# Mutating an antibody Fv against a DUF2325 domain-containing protein

The target, a DUF2325 domain-containing protein from Aquificaceae: MKVVVLGGHDRLKVHVSNIARRYGLQIEFINKETQNNIDSALACADWVLVFTSLVGHNMVKLAKRYAGERCIFCKGHGVCALEREIKKLMDRYEEDHIDT

The starting antibody Fv: VH: QVQLVQSGAEVKKPGASVKVSCKASGYSFSLSSINWMRQAPGQGLEWMGWIFTYNDQTTYADKFQGRVTFTLDTSISTAYMELSRLRSDDTAVYYCARTRLGPSGGILVKWGQGTLVTVSS VL: DVVMTQSPLSLPVTLGQPASISCRSSQSLTASPEYTFLHWYLQKPGQSPQLLIYLASKRAWGVPDRFSGSGSGTDFTLKISRVEAEDVGVYYCMQSLVSPKTFGQGTKLEIK

Here is the predicted structure of the unmutated complex.
Amino acid sequence: MKVVVLGGHDRLKVHVSNIARRYGLQIEFINKETQNNIDSALACADWVLVFTSLVGHNMVKLAKRYAGERCIFCKGHGVCALEREIKKLMDRYEEDHIDT
Amino acid sequence: QVQLVQSGAEVKKPGASVKVSCKASGYSFSLSSINWMRQAPGQGLEWMGWIFTYNDQTTYADKFQGRVTFTLDTSISTAYMELSRLRSDDTAVYYCARTRLGPSGGILVKWGQGTLVTVSS
Amino acid sequence: DVVMTQSPLSLPVTLGQPASISCRSSQSLTASPEYTFLHWYLQKPGQSPQLLIYLASKRAWGVPDRFSGSGSGTDFTLKISRVEAEDVGVYYCMQSLVSPKTFGQGTKLEIK
């Protein structure tokens, strides 16, 4: 499962890697509008976590355009907030996976 | 078994409003979206927008912005579409459909049976 | 908005013969080598649409292997290797890469 995280300080990158390993996830961290392949990363993600206090209007617009219904707008910032949202998502994803 | 059951056909006069229900069963109503489409008689399919069941977030196609409202009642796993200020060219079959989330999200994997709304004077 | 253009709009076919439906998008729907956000639906007479093909080439569960999808970028094709009576209806392509989701005009398949 691939998750894109929009917003956050560069110091979160090592923590993102640890969370990805703990939950068996592929996580891509995007905190700059100038990063290459943002459109493709958003379109191909299973989920996009948007930390609304940490992103600009243009990044929110791109997330809505390319990920739409897969965007989750999150409060807070930092490692604890990120891990809390990942855990919530994983718990609910497993719940919904049964109906295939 | 996944099912989406819509409310029955309606006949309305111009200027009125209509509210169509879409009851989901056979899956968890969380972490999905309900999309709404319509199809005028003898015409193709038109996407109206969606509502995300996780947080009630909505997106409306520009054509319907200001006239359509999507809502949820999660306690009975039901989505609603309300279209106001009806015109004769709103006569159509209205469909709800669920998406599968993830990169396969946005794929309309299960559709309701449709609800005919007829607007005539 | 991404414009989806189908050809032909009317497709009379002899039972047992192959059929092919084209769909073209106004922008590329290929986001990565793995993902092309183009899907095919069949609406049989008097029924709601049903998913046939997703992500350009993957058959939905329960769809017969006589149906196949191909293409990438802006040009896509749905093929039926041998048309059966139950295949009658209107075929739609749809893109889900960008909001709003948009459909082709439909291709009405009939047995002649």
């Amino acid at each position: 499962m691939k998750v894109v995280v929009l917003g956050g300080h560069d110091r979160l990158k090592v923590h993102v890697s640890n969370i990805a390993r703990r939950y068996g996830l592929q996580i891509e961290f995007i905190n700059k509008e100038t990063q290459n392949n943002i459109d493709s990363a958003l379109a191909c993600a299973d989920w996009v976590l948007v930390f609304t206090s940490l992103v600009g209007h243009n990044m929110v617009k791109l997330a809505k355009r390319y990920a739409g219904e897969r965007c989750i707008f999150c409060k807070g910032h930092g490692v604890c907030a990120l891990e809390r949202e990942i855990k919530k998502l994983m718990d609910r994803y497993e719940e919904d996976h049964i109906d295939t | 078994q996944v099912q989406l059951v819509q409310s029955g056909a309606e006949v309305k006069k111009p200027g009125a409003s209509v509210k169509v229900s879409c009851k989901a069963s056979g899956y968890s109503f969380s972490l999905s979206s309900i999309n709404w489409m319509r199809q005028a008689p003898g015409q193709g399919l038109e996407w109206m927008g969606w509502i995300f069941t996780y947080n009630d977030q909505t997106t409306y196609a520009d054509k319907f912005q200001g006239r359509v409202t999507f809502t949820l009642d999660t306690s009975i796993s039901t989505a609603y579409m309300e279209l106001s200020r009806l015109r004769s060219d709103d006569t159509a079959v209205y469909y709800c459909a669920r998406t599968r989330l993830g990169p396969s999200g946005g794929i309309l994997v299960k559709w309701g049976q449709g609800t005919l709304v007829t607007v005539s004077s | 908005d991404v414009v989806m253009t189908q050809s032909p709009l009317s497709l009379p076919v002899t039972l047992g013969q192959p059929a092919s439906i084209s769909c073209r998008s106004s922008q590329s729907l290929t986001a990565s080598p793995e993902y092309t956000f183009l899907h095919w639906y069949l609406q049989k007479p008097g029924q709601s649409p049903q998913l046939l093909i997703y992500l350009a080439s993957k058959r939905a569960w329960g769809v017969p292997d006589r149906f196949s999808g191909s293409g990438s970028g802006t040009d896509f094709t749905l093929k039926i290797s041998r048309v059966e009576a139950e295949d009658v209806g209107v075929y739609y392509c749809m893109q889900s890469l960008v909001s709003p989701k948009t459909f082709g005009q439909g291709t009405k398949l009939e047995i002649k």

Every structure and binding effect below is a prediction model's presumably reasonable guess, and none has been measured. Numbering runs sequentially along each chain rather than following an antibody scheme. Antibody residues are labeled heavy or light, and all others belong to the target.

## The site

The Fv sits across a mix of helices, strands and loops. On one side, heavy L31 in CDR-H1 nestles among target W47, L89, R92 and Y93, while heavy S28 and S30 hydrogen bond to target D96. CDR-H2 covers the strands, with heavy F52 against target W47, heavy Y54 against target I72 and the helical R92, and heavy Q57 against target F73.

Both chains reach the target loop carrying G68 and E69. Heavy W50 lies against it, the backbone of heavy G106 hydrogen bonds to E69, and light K101 forms a salt bridge with the same glutamate. Heavy P103 rests on target C44 and D46. CDR-L1 meets target S40, A43 and C44, and CDR-L3 holds target R65 and Y66. This design is the first lead, and each mutant is made from and compared with the current lead.

## Heavy S33->M and heavy Y54->L

With heavy S33->M and heavy Y54->L, predicted affinity decreases sharply. In the lead, heavy S33 only grazes target E69, and the ring of heavy Y54 lies against target I72 and R92. The mutant cannot be placed reliably on the target, so its contacts are unknown. Methionine may crowd the E69 loop, and leucine may be a poor substitute for a flat ring, but the effects cannot be separated here. Neither mutation is kept.

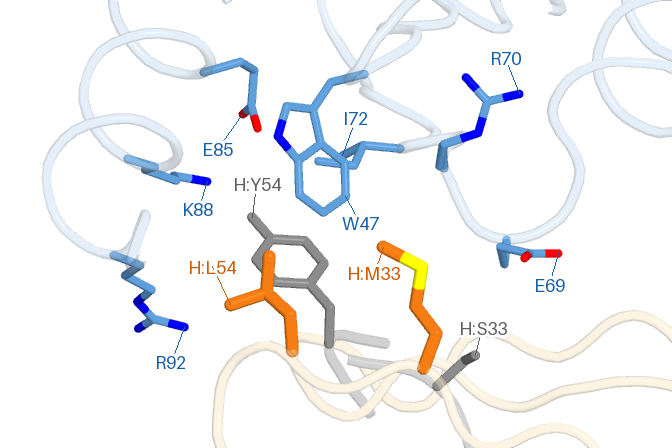
Heavy Y54->L and heavy S33->M, with old side chains in gray, new ones in orange, and target residues including E69, I72 and R92 in blue. Here and below, any dashes link polar atoms that lie close in one sampled model; the description keeps to bonds found in a majority of the models.

## Heavy G105->S

Heavy G105->S is predicted to be neutral. This CDR-H3 glycine brushes target E69 and R70, and serine adds a hydrogen bond to R70. The new bond may only repay the cost of taking polar groups out of water. The lead keeps its glycine.

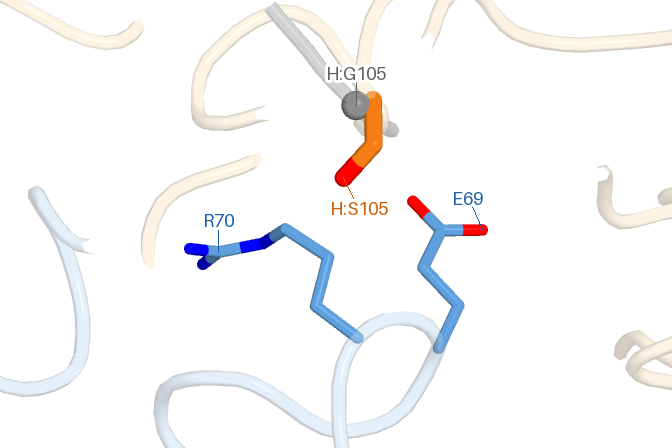
Heavy G105->S beside target E69 and R70.

## Heavy Y54->F and light L97->Q

Pairing heavy Y54->F with light L97->Q is expected to hurt. The first mutation removes the hydroxyl from the ring that covers target I72 and R92. The second puts a polar amide where leucine skims target A43, R65 and Y66. No dependable binding mode emerges to show which change matters, and the starting design remains the lead.

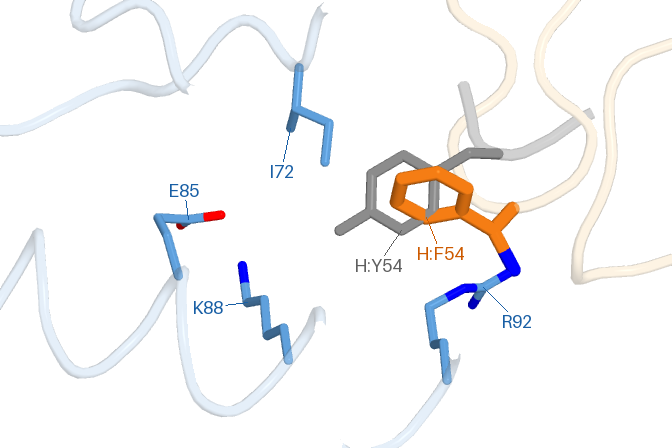
Heavy Y54->F with target I72, E85, K88 and R92.

## Heavy Y27->F and heavy S33->E

Heavy Y27->F with heavy S33->E is computed to be strongly unfavorable. The original residues make only glancing contact, heavy Y27 with target D99 and heavy S33 with target E69. The mutant's placement is uncertain, but a larger, negative side chain next to E69 could bring both crowding and repulsion. Loss of the tyrosine hydroxyl may also contribute, and both mutations are dropped.

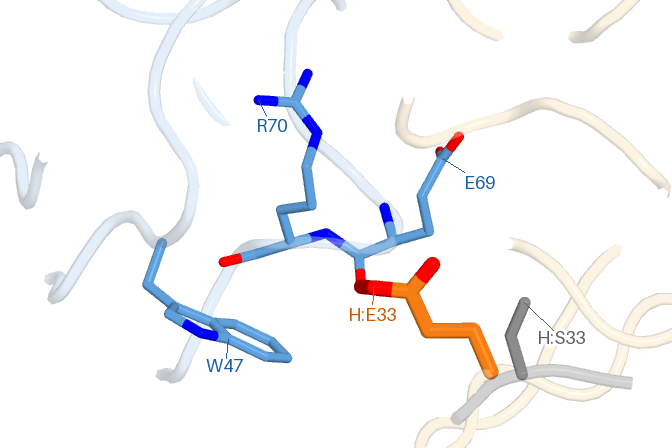
Heavy S33->E near target W47, E69 and R70.

## Heavy S33->R

For heavy S33->R alone, predicted affinity is much lower. Arginine might seem a natural partner for target E69, which the serine just reaches, yet the complex no longer has a trustworthy arrangement. Neutral, negative and positive replacements have now all appeared in much poorer mutants, though only this one is isolated. Their common feature is size, which suggests a tight space. Serine stays.

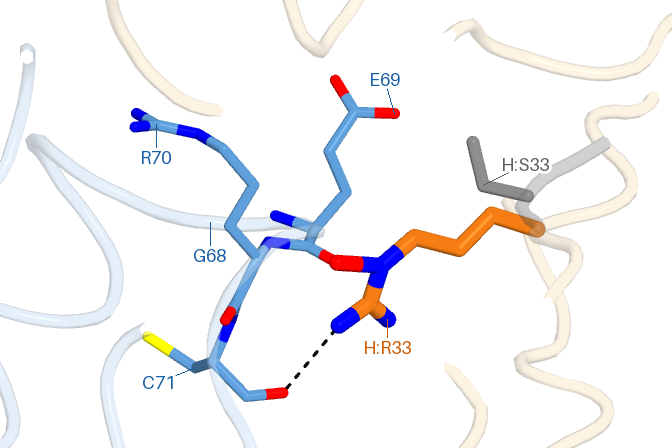
Heavy S33->R with target G68, E69, R70 and C71.

## Heavy G102->D

Heavy G102->D is predicted to be deleterious. The glycine lightly contacts target A45, D46 and R70. Aspartate stays at the fringe of D46 and R70 without forming a salt bridge to the arginine. Repulsion from D46 or reduced backbone freedom in CDR-H3 could explain the cost, and the lead is unchanged.

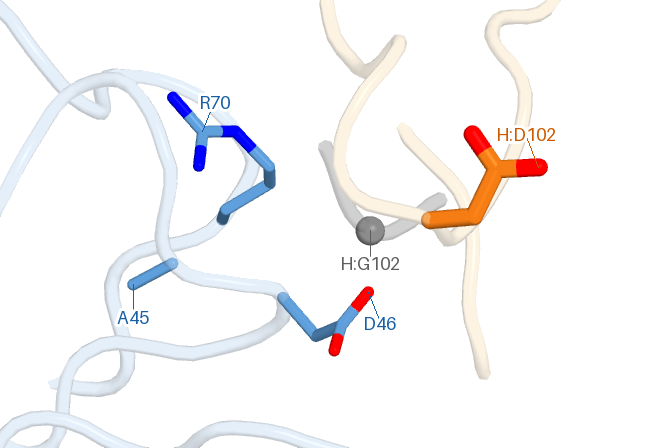
Heavy G102->D beside target A45, D46 and R70.

## Heavy W50->Y

With heavy W50->Y, predicted affinity increases. Tryptophan lies against target G68 and E69, and tyrosine preserves that contact while hydrogen bonding to their backbone. A loop can leave backbone groups free for a partner, so a ring tipped with a hydroxyl plausibly suits this spot.

Elsewhere, heavy F52 gains contact with target E69 and heavy L101 with target Y93, while heavy G106 loses its backbone bond to E69. This mutant becomes the current lead.

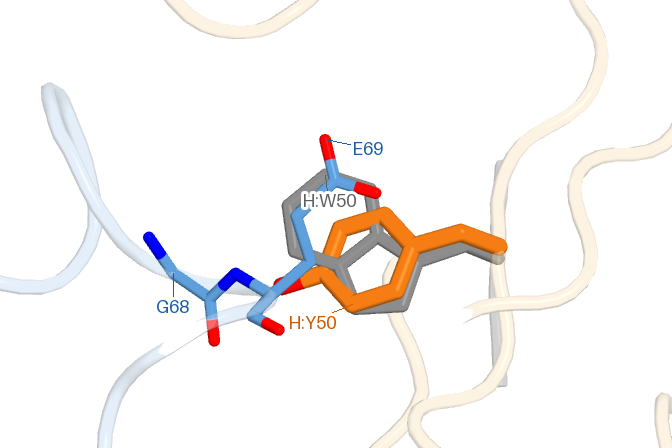
Heavy W50->Y against target G68 and E69.

## Heavy L108->K

Heavy L108->K is expected to hurt considerably. The leucine has no lasting contact with the target, and lysine only grazes target T100, so the effect is probably indirect.

The surrounding interface does shift. Heavy R100 gains a salt bridge to target D96, heavy L101 trades target Y93 for R70, and heavy P103 picks up Y93. Meanwhile, light L97 and light V98 both lose target Y66. Those losses may outweigh the gains, and the mutant is set aside.

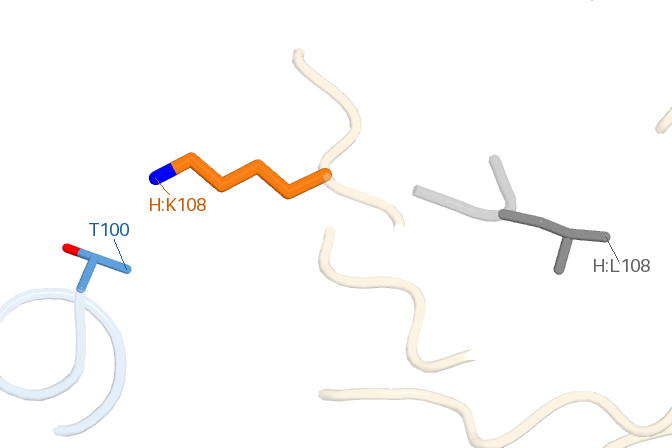
Heavy L108->K near target T100, with the old binder laid onto the new pose.

## Heavy V109->F

Heavy V109->F leaves predicted affinity about the same. Neither side chain engages the target consistently, which may be why the added bulk is tolerated. Heavy P103 gains contact with target A45, and heavy Y54 loses a hydrogen bond that it makes to target E85 in the lead. The mutation is not carried forward.

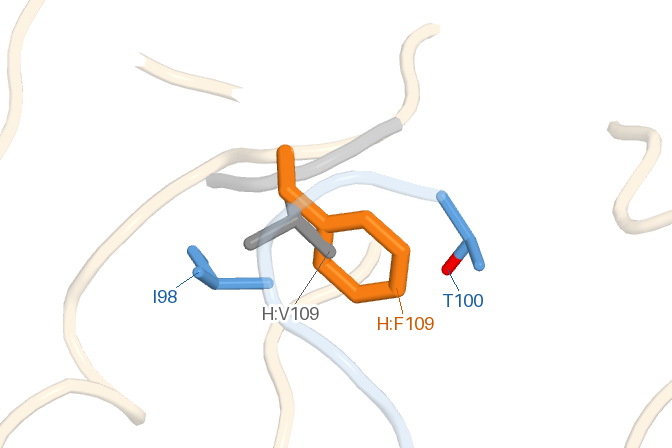
Heavy V109->F with target I98 and T100.

## Light W61->L and light K101->V

Together, light W61->L and light K101->V are predicted to be highly deleterious. Light W61 makes only marginal contact with target T100, whereas light K101 supplies the salt bridge to target E69. Valine cannot replace that charge, making it the likelier cause. However, the mutant has no reliable docked structure and neither change is tested alone. Both original residues stay.

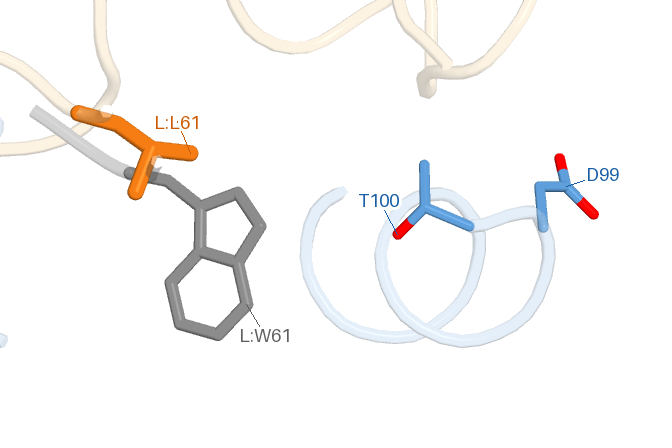
Light W61->L near target D99 and T100.

## Heavy R100->I and light F37->V

The mutant carrying heavy R100->I and light F37->V has lower predicted affinity. Heavy R100 has no stable target partner, and its replacement gains contact with target I98. Light F37 rests on target A43, a contact that the shorter valine gives up.

Heavy S104 adds a backbone hydrogen bond with A43, but light L97 leaves target Y66 and heavy Y54 loses its bond to target E85. Weaker light-chain packing is a plausible cause, though either mutation could be responsible. The current lead stands.

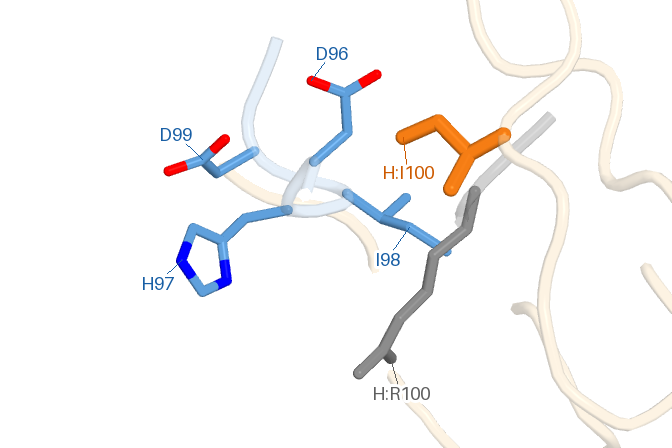
Heavy R100->I with target D96, H97, I98 and D99.

## Heavy L101->S and heavy L108->K

Heavy L101->S with heavy L108->K is computed to be favorable. Heavy L101 lies against target W47, Y93 and D96, while the serine instead meets target R70. Heavy position 108 has no persistent target contact before or after. Heavy S104 now hydrogen bonds to target D46 through both backbone and side chain, and heavy Y54 loses its bond to target E85.

The same lysine alone is strongly unfavorable in the predictions, so the serine makes the difference in this background. A small, polar residue may let CDR-H3 settle against D46. Whether it would help without the lysine is unknown, and both mutations enter the current lead.

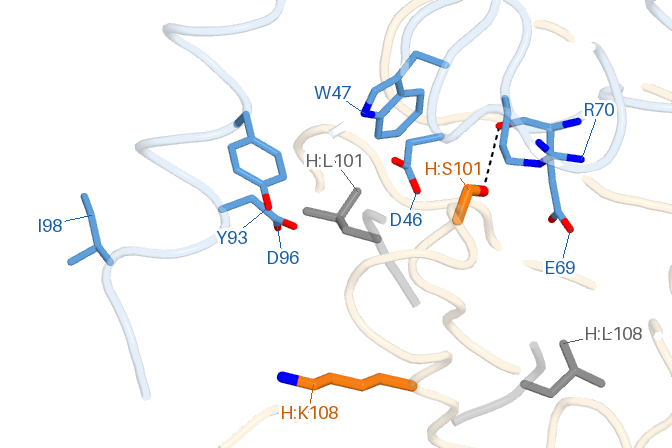
Heavy L101->S and heavy L108->K with target residues including D46, W47, R70, Y93 and D96.

## Light V98->T

With light V98->T, predicted affinity decreases. Both residues sit against target R65 and Y66, so the contacts alone do not explain the result. Threonine swaps a methyl for a hydroxyl, which may be a poorer match for the tyrosine ring and the arginine's hydrocarbon stem. The mutation is discarded.

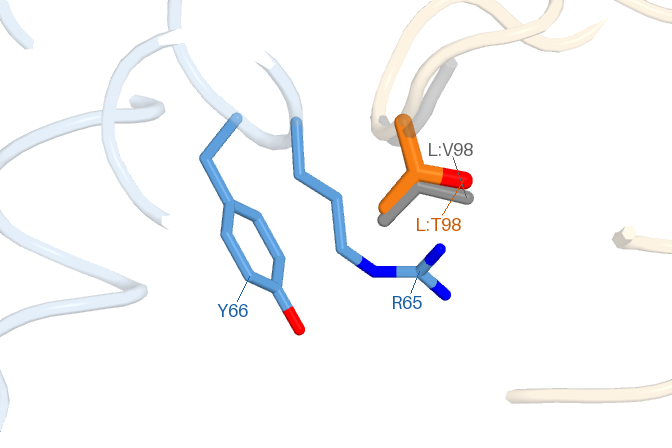
Light V98->T against target R65 and Y66.

## Light V98->L and light S99->A

For light V98->L with light S99->A, predicted affinity is higher. Leucine keeps the valine's contacts with target R65 and Y66. Alanine retains the backbone-to-backbone hydrogen bond with R65, which needs no serine hydroxyl, and also packs against that residue.

Heavy F52 extends onto target R70 and C71, while heavy Q57 loses a bond to the backbone of target G68. Alongside the threonine result, this suggests that the patch prefers nonpolar partners, although neither mutation can take sole credit. Both join the current lead.

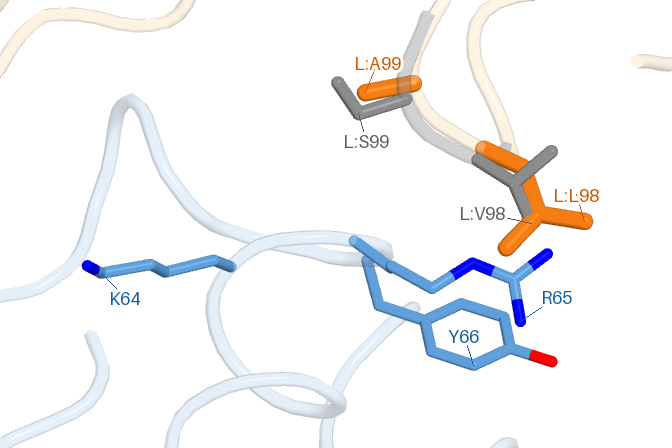
Light V98->L and light S99->A beside target K64, R65 and Y66.

## Heavy L31->R

Heavy L31->R is expected to hurt. Leucine fits among target W47, L89, R92 and Y93, and arginine keeps most of those neighbors but exchanges L89 for D96. Heavy S28 and S30 regain hydrogen bonds to target D96, while heavy Y27 loses target D99 and heavy F52 loses target C71. A positive charge probably sits poorly in a largely hydrophobic patch beside R92. The lead keeps its leucine.

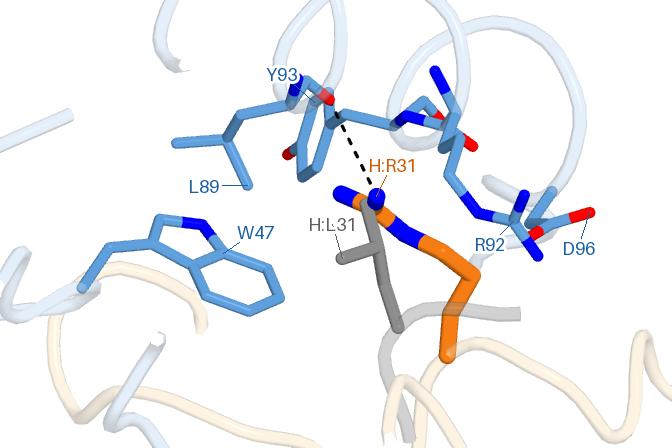
Heavy L31->R among target W47, L89, R92, Y93 and D96.

## Heavy N55->I and light F37->Y

Combining heavy N55->I and light F37->Y lowers predicted affinity steeply. In the lead, heavy N55 hydrogen bonds to the backbone of target C71, which an isoleucine side chain cannot do. Light F37 contacts target A43, where an added hydroxyl may be hard to accommodate. The mutant's position is too uncertain to distinguish these explanations, and neither mutation is kept.

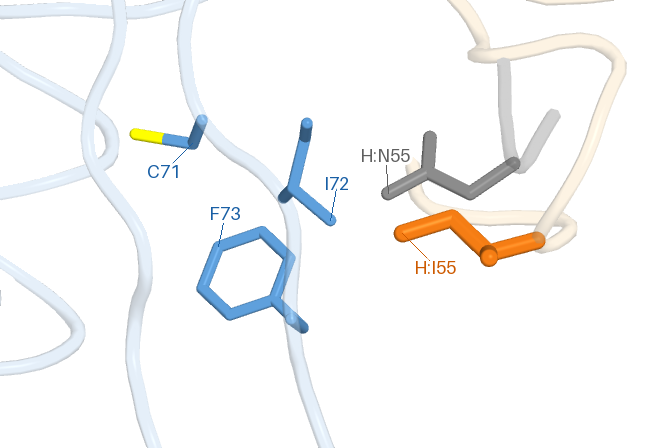
Heavy N55->I with target C71, I72 and F73.

## The final design

The best design carries heavy W50->Y, heavy L101->S, heavy L108->K, light V98->L and light S99->A. Its predicted affinity is far higher than that of the starting Fv, and its interface is modelled with confidence.

Its sequence: VH: QVQLVQSGAEVKKPGASVKVSCKASGYSFSLSSINWMRQAPGQGLEWMGYIFTYNDQTTYADKFQGRVTFTLDTSISTAYMELSRLRSDDTAVYYCARTRSGPSGGIKVKWGQGTLVTVSS VL: DVVMTQSPLSLPVTLGQPASISCRSSQSLTASPEYTFLHWYLQKPGQSPQLLIYLASKRAWGVPDRFSGSGSGTDFTLKISRVEAEDVGVYYCMQSLLAPKTFGQGTKLEIK

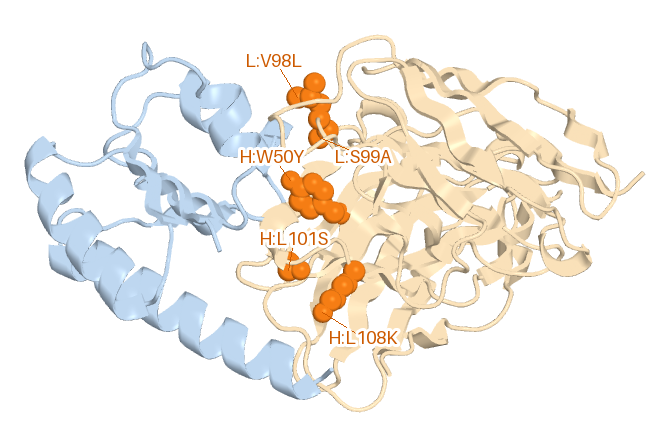
The whole final complex, with the target in pale blue, the binder in pale orange, and side chains that differ from the start as orange spheres.

## What this target wants from a binder

The predictions favor a close, polar fit around target G68 and E69. Tyrosine at heavy 50 bonds to the loop's backbone, heavy S33 and heavy N35 hydrogen bond to E69, and light K101 supplies the opposite charge. Next door, heavy F52 and heavy Y54 lay aromatic rings over the strands, and heavy N55 bonds to the backbone of target C71.

On the flanks, the predictions favor nonpolar side chains: leucine at heavy 31 for the target patch around W47 and L89, and leucine with alanine at light 98 and 99 for target R65 and Y66. Phenylalanine at light 37 covers target A43, though its replacements are only tested in pairs. In CDR-H3, the favored combination is heavy S101 with heavy K108, keeping glycine at heavy 102 and letting heavy P103 and heavy S104 engage target D46.

The predictions argue against bulk at heavy 33, arginine at heavy 31, aspartate at heavy 102, threonine at light 98, and lysine at heavy 108 while heavy 101 is still leucine. Removing the polar groups of light K101 or heavy N55 also looks risky, on evidence from double mutants. An extra hydrogen bond or salt bridge is not enough to raise predicted affinity, so each should be weighed against the packing lost around it.